The target is an addiction module toxin of the HicA family: MSIVPMVKPKELIKVLLKAGFKIIRQTGSHVRLERQFDRSIRVTVPIHNNDLPRRLLMDILKQAGLTVEKLKELL

Our starting nanobody, numbered sequentially along its chain: EVQLVESGGGVVQPGRSLRLSCAASGFTSKDDLIHWVRQAPGKGLEWIGNIGSKGTPIYNPSLKSLVTISRDDSTNTLYLQMNSLRAEDTAIYYCAKIVERPKDWEDYTYKIYWGKGTLVTVSS

This is the structural model for those sequences.
């Protein structure tokens, strides 16, 4: 049941926007997002590589409160 | 047009449970996430969680143990189950839908449709 997809930074940002995050700012190689209704929930996505390293993807999902299943649903 | 109507609020004693409803209509099946949000008196908005038509809810980690979000696909009604209520759960509870049109995050635009809210007061 190892089903973590390979995800590019822009694909992850799109998923986060669908999940109710908004972009707060972009600084060169990073995009900061906050949950639309709760600024205490924040994530930062680097935009400098093709695929996100699995560890980084999982950390971002955890910070966003998303499961791998929800990620796949929103892709 | 998107319509969201909350119900089920009222005065409850601490330790009790309450289920709120959100009747939803007027949107396509794509990007059909509907959110529960609350605002306590004098506080900012607090996101509770969301759920889409495929039925896996996402929760604010701070509230995950306190709430359950569910959806009845046949009536397009969302529920927020709250257990072991405390005074700090007193708030106006809203459901909300974000309608977004981005193909690319740089073209992101959105509109937020809100219900009118339902007041929950937890008081002895």
């Amino acid at each position: 049941m190892s089903i973590v997809p390979m995800v590019k930074p822009k694909e992850l940002i799109k998923v986060l926007l669908k999940a109710g995050f908004k972009i707060i700012r972009q600084t060169g190689s990073h995009v900061r997002l906050e949950r639309q209704f709760d600024r205490s929930i924040r994530v930062t996505v680097p935009i400098h590589n093709n695929d996100l390293p699995r560890r980084l993807l999982m950390d971002i999902l955890k910070q966003a409160g998303l499961t791998v299943e929800k990620l796949k649903e929103l892709l | 047009e998107v319509q969201l109507v909350e119900s089920g609020g009222g005065v409850v004693q601490p330790g009790r449970s309450l289920r709120l409803s959100c009747a939803a209509s007027g949107f396509t099946s794509k990007d059909d996430l509907i959110h529960w949000v609350r605002q306590a008196p004098g506080k900012g908005l607090e996101w509770i969680g969301n759920i889409g038509s495929k039925g896996t809810p996402i929760y604010n980690p701070s509230l995950k143990s306190l709430v359950t979000i569910s959806r009845d696909d046949s009536t397009n009604t969302l529920y927020l189950q709250m257990n072991s209520l405390r005074a700090e759960d007193t708030a106006i509870y809203y459901c909300a839908k974000i309608v977004e049109r981005p193909k690319d995050w740089e073209d992101y635009t959105y509109k937020i449709y809100w219900g009118k809210g339902t007041l929950v007061t937890v008081s002895s």

Every structure and binding outcome here comes from computed predictions of the interface, and none is measured.

## Mutant 1: W105N

We begin with W105N, which trades a tryptophan in the binder's CDR3 for a small, polar asparagine. The starting design has no reliable pose, so we cannot say what Trp105 touches. This mutant is predicted to show weaker binding than the start. Its pose is also uncertain, so contacts offer no explanation.

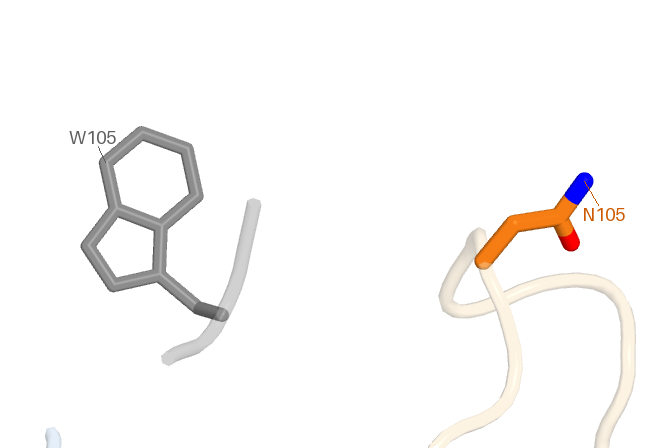
W105N, with the old side chain gray and the new one orange; target residues, blue in these close-ups, are too distant to appear here. These views use one predicted model apiece and draw its polar contacts as dashes; only those that persist from model to model count as bonds in the text.

## Mutant 2: Y108F

Y108F takes the hydroxyl off a CDR3 tyrosine whose partners are likewise unknown. In the prediction, it looks like neither a better nor a worse binder than the start. We still have no trustworthy pose, and we keep tyrosine.

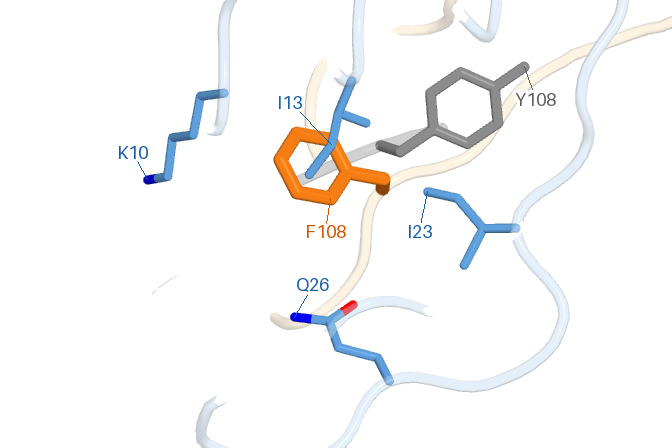
Y108F with target Lys10, Ile13, Ile23 and Gln26.

## Mutant 3: W105H

Back at the binder's Trp105, W105H puts in a smaller, more polar ring. For predicted binding, this is a step backward from the start. There are no dependable contacts to read, but together with asparagine it suggests that a large hydrophobic side chain is useful here.

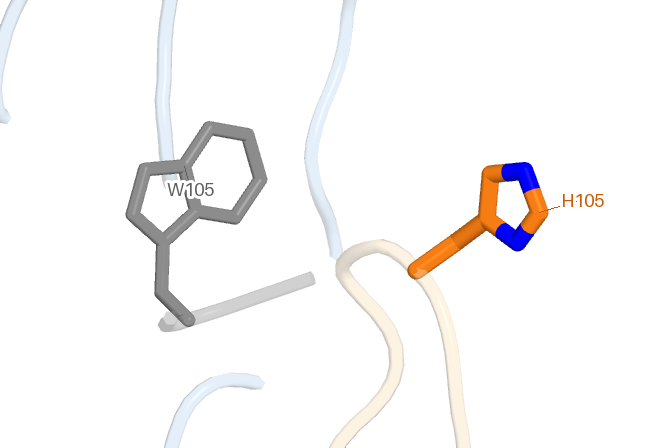
W105H, with no target residue near enough to draw.

## Mutant 4: K54L

Over in CDR2, K54L replaces a lysine, its contacts unresolved, with uncharged leucine. We expect binding on par with the start. The pose stays unsettled, and lysine remains.

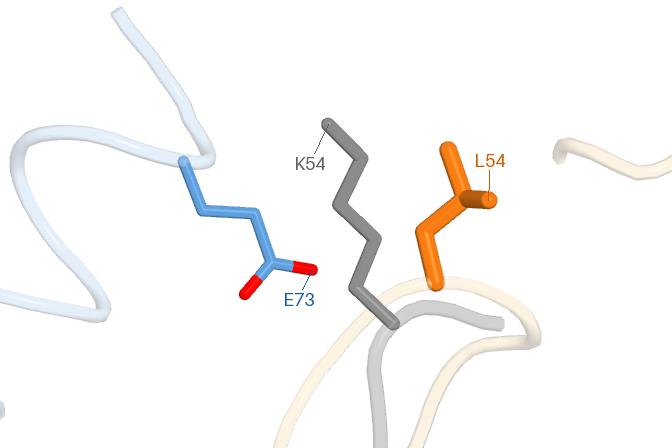
K54L with target Glu73.

## Mutant 5: E100I

E100I swaps a CDR3 glutamate, again without known partners, for hydrophobic isoleucine. As modelled, this looks like a better binder than the start. We now have a credible pose, with Ile100 resting against Leu17 on a target helix. That nonpolar neighbour probably suits a hydrocarbon better than a charge. We carry E100I forward.

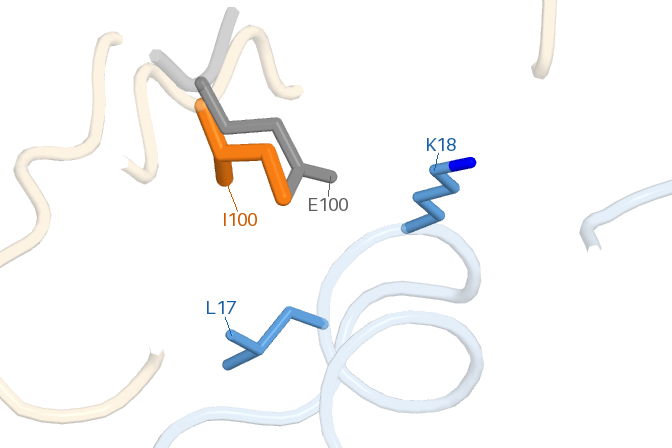
E100I with target Leu17 and Lys18.

## Mutant 6: T56H

T56H changes a CDR2 threonine whose backbone hydrogen-bonds to target Lys70. In computed binding, it is neither a gain nor a loss against the best design so far. Histidine keeps that bond, as a backbone contact would allow, and binder Glu106 picks up target Gln26 without evident benefit. Threonine stays.

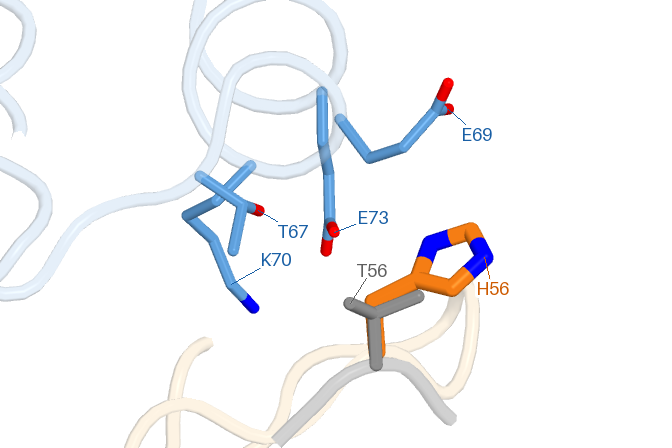
T56H with target Thr67, Glu69, Lys70 and Glu73.

## Mutant 7: Y108W

Now consider Y108W. The binder's Tyr108 lies against target Leu17 and Ile23 and hydrogen-bonds to the Ile23 backbone. This mutant is expected to bind about as well as the best design so far. Tryptophan keeps the packing but drops the bond, so the ring may matter more than the hydroxyl. We stay with tyrosine.

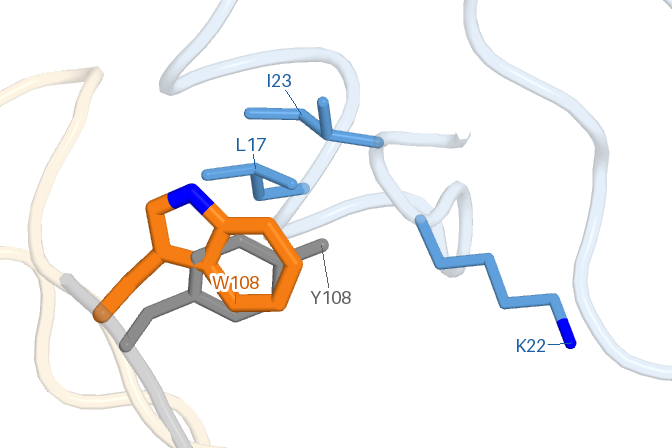
Y108W with target Leu17, Lys22 and Ile23.

## Mutant 8: P102I

P102I replaces a CDR3 proline that makes no consistent contact with the target. In the prediction, this looks like a far better binder than the best design so far.

Ile102 settles against target Leu17 and Lys18. Elsewhere, binder Trp47 gains packing and a backbone hydrogen bond with target Asp38, binder Trp105 trades target Gln26 for Lys14, and binder Tyr110 leaves target Lys22. Isoleucine likely extends the hydrophobic patch around Leu17, since even lysine offers a greasy stem. Removing proline may also let the loop adjust. We keep P102I alongside E100I.

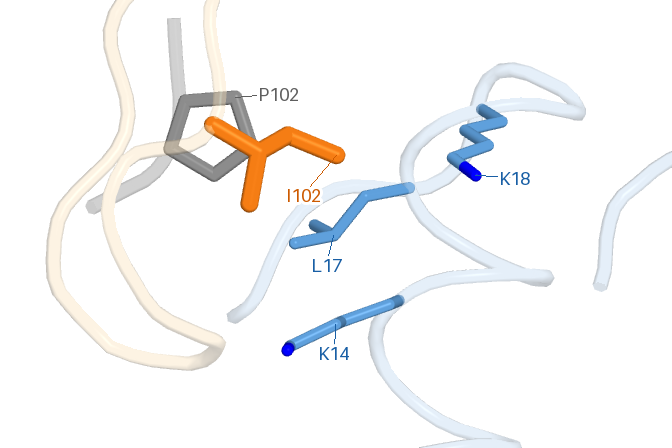
P102I with target Lys14, Leu17 and Lys18.

## Mutant 9: H35Y

In CDR1, H35Y enlarges a histidine that leans on target Phe37. For predicted binding, it is a step down from the best design so far. Tyrosine keeps Phe37, adds target Gln36 and hydrogen-bonds to the target's Gly20 backbone. But although other contacts appear too, binder Trp47 and Asn60 lose their hydrogen bonds to target Asp38. Perhaps the bigger ring displaces its neighbours.

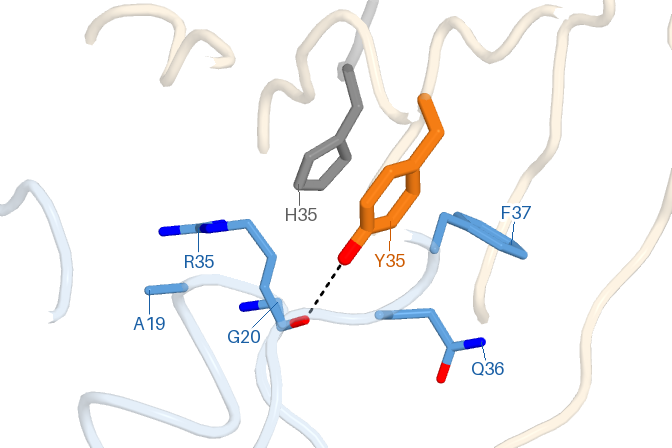
H35Y with target Gly20, Gln36 and Phe37.

## Mutant 10: I100L

I100L moves the branch point of the binder side chain resting on target Leu17. We expect binding level with the best design so far. Leucine holds Leu17 and also reaches target Lys18, suggesting that hydrophobic character counts for more than exact shape. Isoleucine stays.

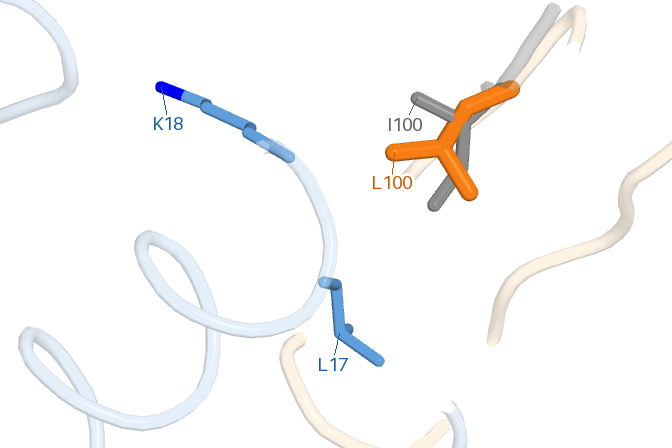
I100L with target Leu17 and Lys18.

## Mutant 11: Y108I

Y108I removes the binder ring that spans target Leu17 and Ile23, along with its hydroxyl. As modelled, it looks like a worse binder than the best design so far. Isoleucine retains only Leu17. Binder Tyr110 takes over the bond to the Ile23 backbone, but binder Trp47 and Ile102 lose target Asp38 and Lys18, respectively. Since phenylalanine and tryptophan are tolerated in earlier backgrounds, a broad aromatic face seems to be what counts.

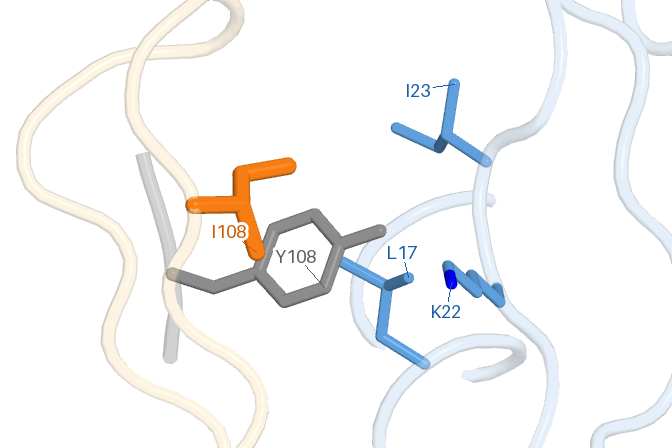
Y108I with target Leu17, Lys22 and Ile23.

## Mutant 12: H35M

H35M puts flexible methionine where the binder's histidine meets target Phe37. In computed binding, this is a step backward from the best design so far. Methionine still touches Phe37, but binder Ala96 and Ile98 no longer do, and binder Trp105 loses target Ile23. Compact histidine may fit the pocket around Phe37 better than either methionine or tyrosine.

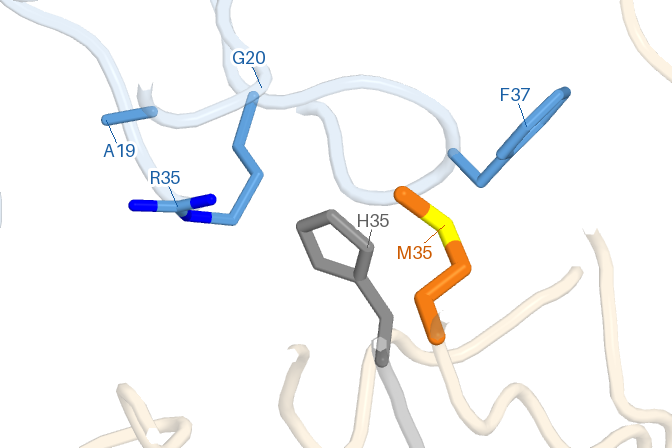
H35M with target Ala19, Gly20, Arg35 and Phe37.

## Mutant 13: K54G

K54G strips the side chain from binder Lys54, which now lies along target Glu73. This mutant is predicted to show weaker binding than the best design so far. Glycine makes no lasting contact, and binder Trp105 loses target Lys14. Lost packing or a looser CDR2 could be responsible.

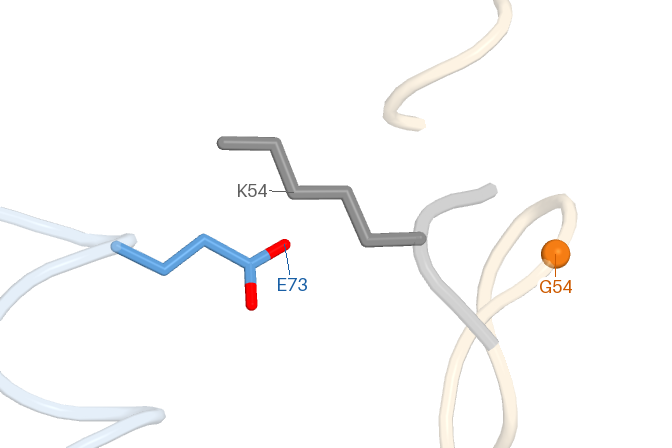
K54G with target Glu73.

## Mutant 14: K54D

K54D reverses the charge of that same lysine beside target Glu73. In the prediction, it looks like a poorer binder than the best design so far. Aspartate forms a salt bridge with target Lys70, but it also sits near the negative Glu73. Repulsion and the shorter side chain plausibly outweigh the bridge.

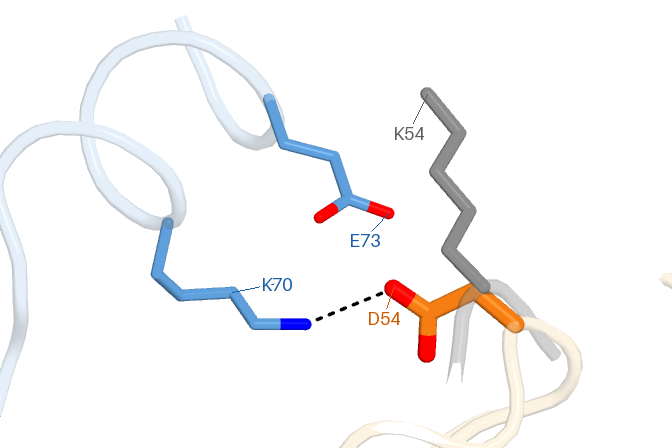
K54D with target Lys70 and Glu73.

## Mutant 15: L33S

L33S puts a small, polar serine in place of a CDR1 leucine that only grazes target Lys18, Ala19 and Lys70. For predicted binding, it is an improvement over the best design so far.

Serine itself just brushes Lys18. Around it, binder Asp31 now meets Lys18 and binder Ile58 meets Ala19, although binder Lys30 also nears the like-charged Lys18 and Trp105 loses target Lys14. Removing poorly used bulk may let the neighbours sit closer. We carry L33S forward.

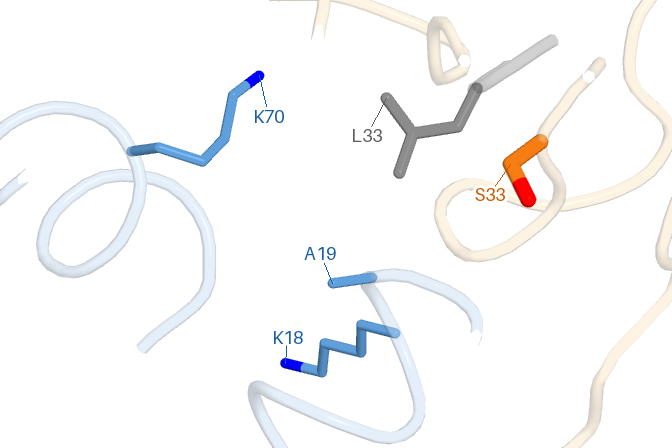
L33S with target Lys18, Ala19 and Lys70.

## Mutant 16: W105D

W105D puts an acid where the binder's tryptophan covers target Lys10, Ile13 and Val31. We expect weaker binding than with the best design so far. Aspartate keeps Lys10 and Ile13 but loses Val31. As with asparagine and histidine, a smaller polar group seems a poor substitute for tryptophan's broad nonpolar surface.

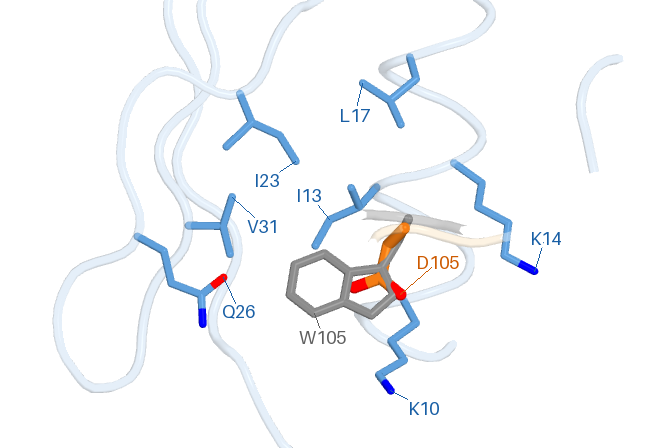
W105D with target residues including Lys10, Ile13 and Val31.

## Mutant 17: P57T

P57T replaces a CDR2 proline that skims target Lys70. As modelled, it looks no better and no worse than the best design so far. Threonine finds no stable partner. Binder Lys54 and Thr56 gain contacts around target Lys70 and Glu73, while binder Ile58 loses target Ala19, and these shifts may cancel. Proline stays.

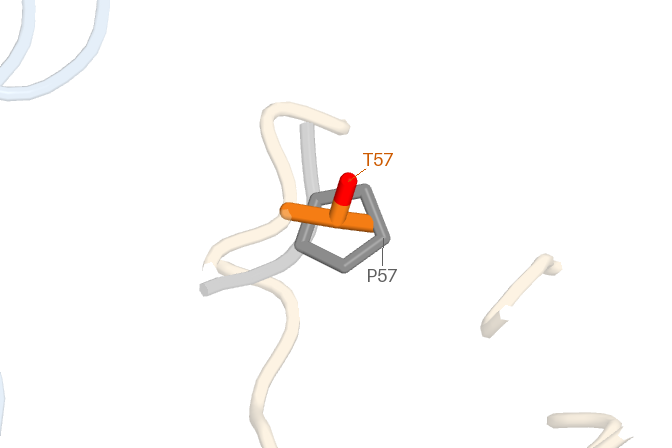
P57T, with no target residue near enough to draw.

## Mutant 18: K30W

K30W swaps the CDR1 lysine near the target's positive Lys18 for tryptophan. In computed binding, this is a step backward from the best design so far. The like-charge pairing disappears, but tryptophan finds no consistent contact, and binder Asp31 comes away from Lys18. That loss may cost more than the relieved repulsion is worth.

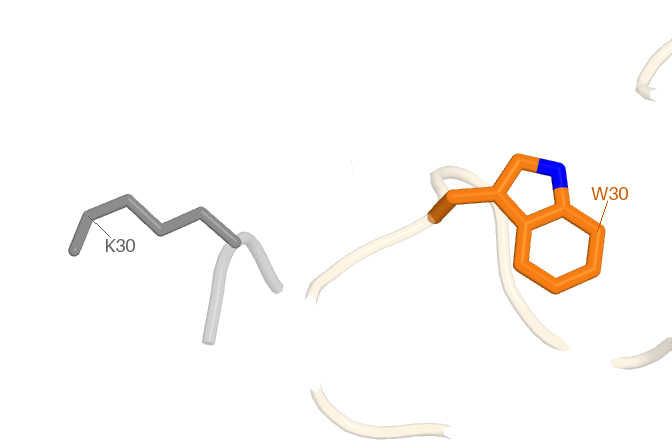
K30W, with no target residue within drawing range.

## What the target wants

The best design overall carries L33S, E100I and P102I. Its interface is confidently modelled, and it is predicted to bind far better than the start.

Here is its sequence: EVQLVESGGGVVQPGRSLRLSCAASGFTSKDDSIHWVRQAPGKGLEWIGNIGSKGTPIYNPSLKSLVTISRDDSTNTLYLQMNSLRAEDTAIYYCAKIVIRIKDWEDYTYKIYWGKGTLVTVSS

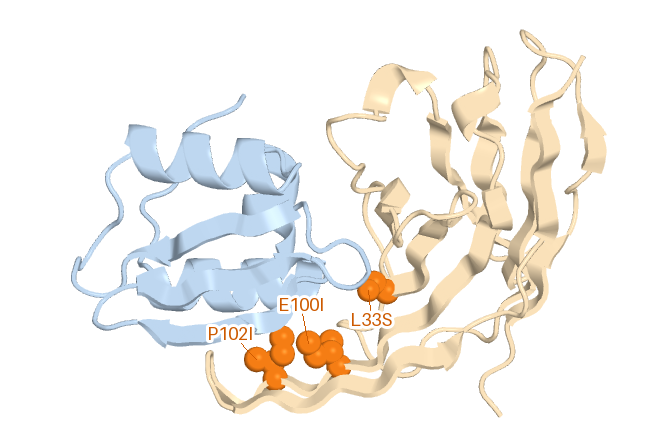
The final complex, with the target pale blue, the binder pale orange and the side chains that differ from the start as orange spheres.

So what do the predictions favor? First, they favor nonpolar cover from CDR3 around target Leu17. That means aliphatic side chains at binder positions 100 and 102, an aromatic ring at 108 reaching target Ile23, and tryptophan at 105 over target Lys10, Ile13 and Val31.

Second, they favor an intact pocket for target Phe37, lined by binder His35, Val37, Leu45, Trp47, Ala96, Ile98, Ile112 and Trp114. Of these, only position 35 is varied here, and histidine fares best. In CDR2, the Thr56 backbone and Ile58 hold target Lys70, while positions 56 and 57 tolerate the swaps we have seen. In CDR1, small serine is preferred to leucine at 33.

Finally, the predictions argue against smaller polar residues at binder position 105, losing the ring at 108, tyrosine or methionine at 35, glycine or aspartate at 54, and tryptophan at 30, even when the swap adds a hydrogen bond or salt bridge of its own.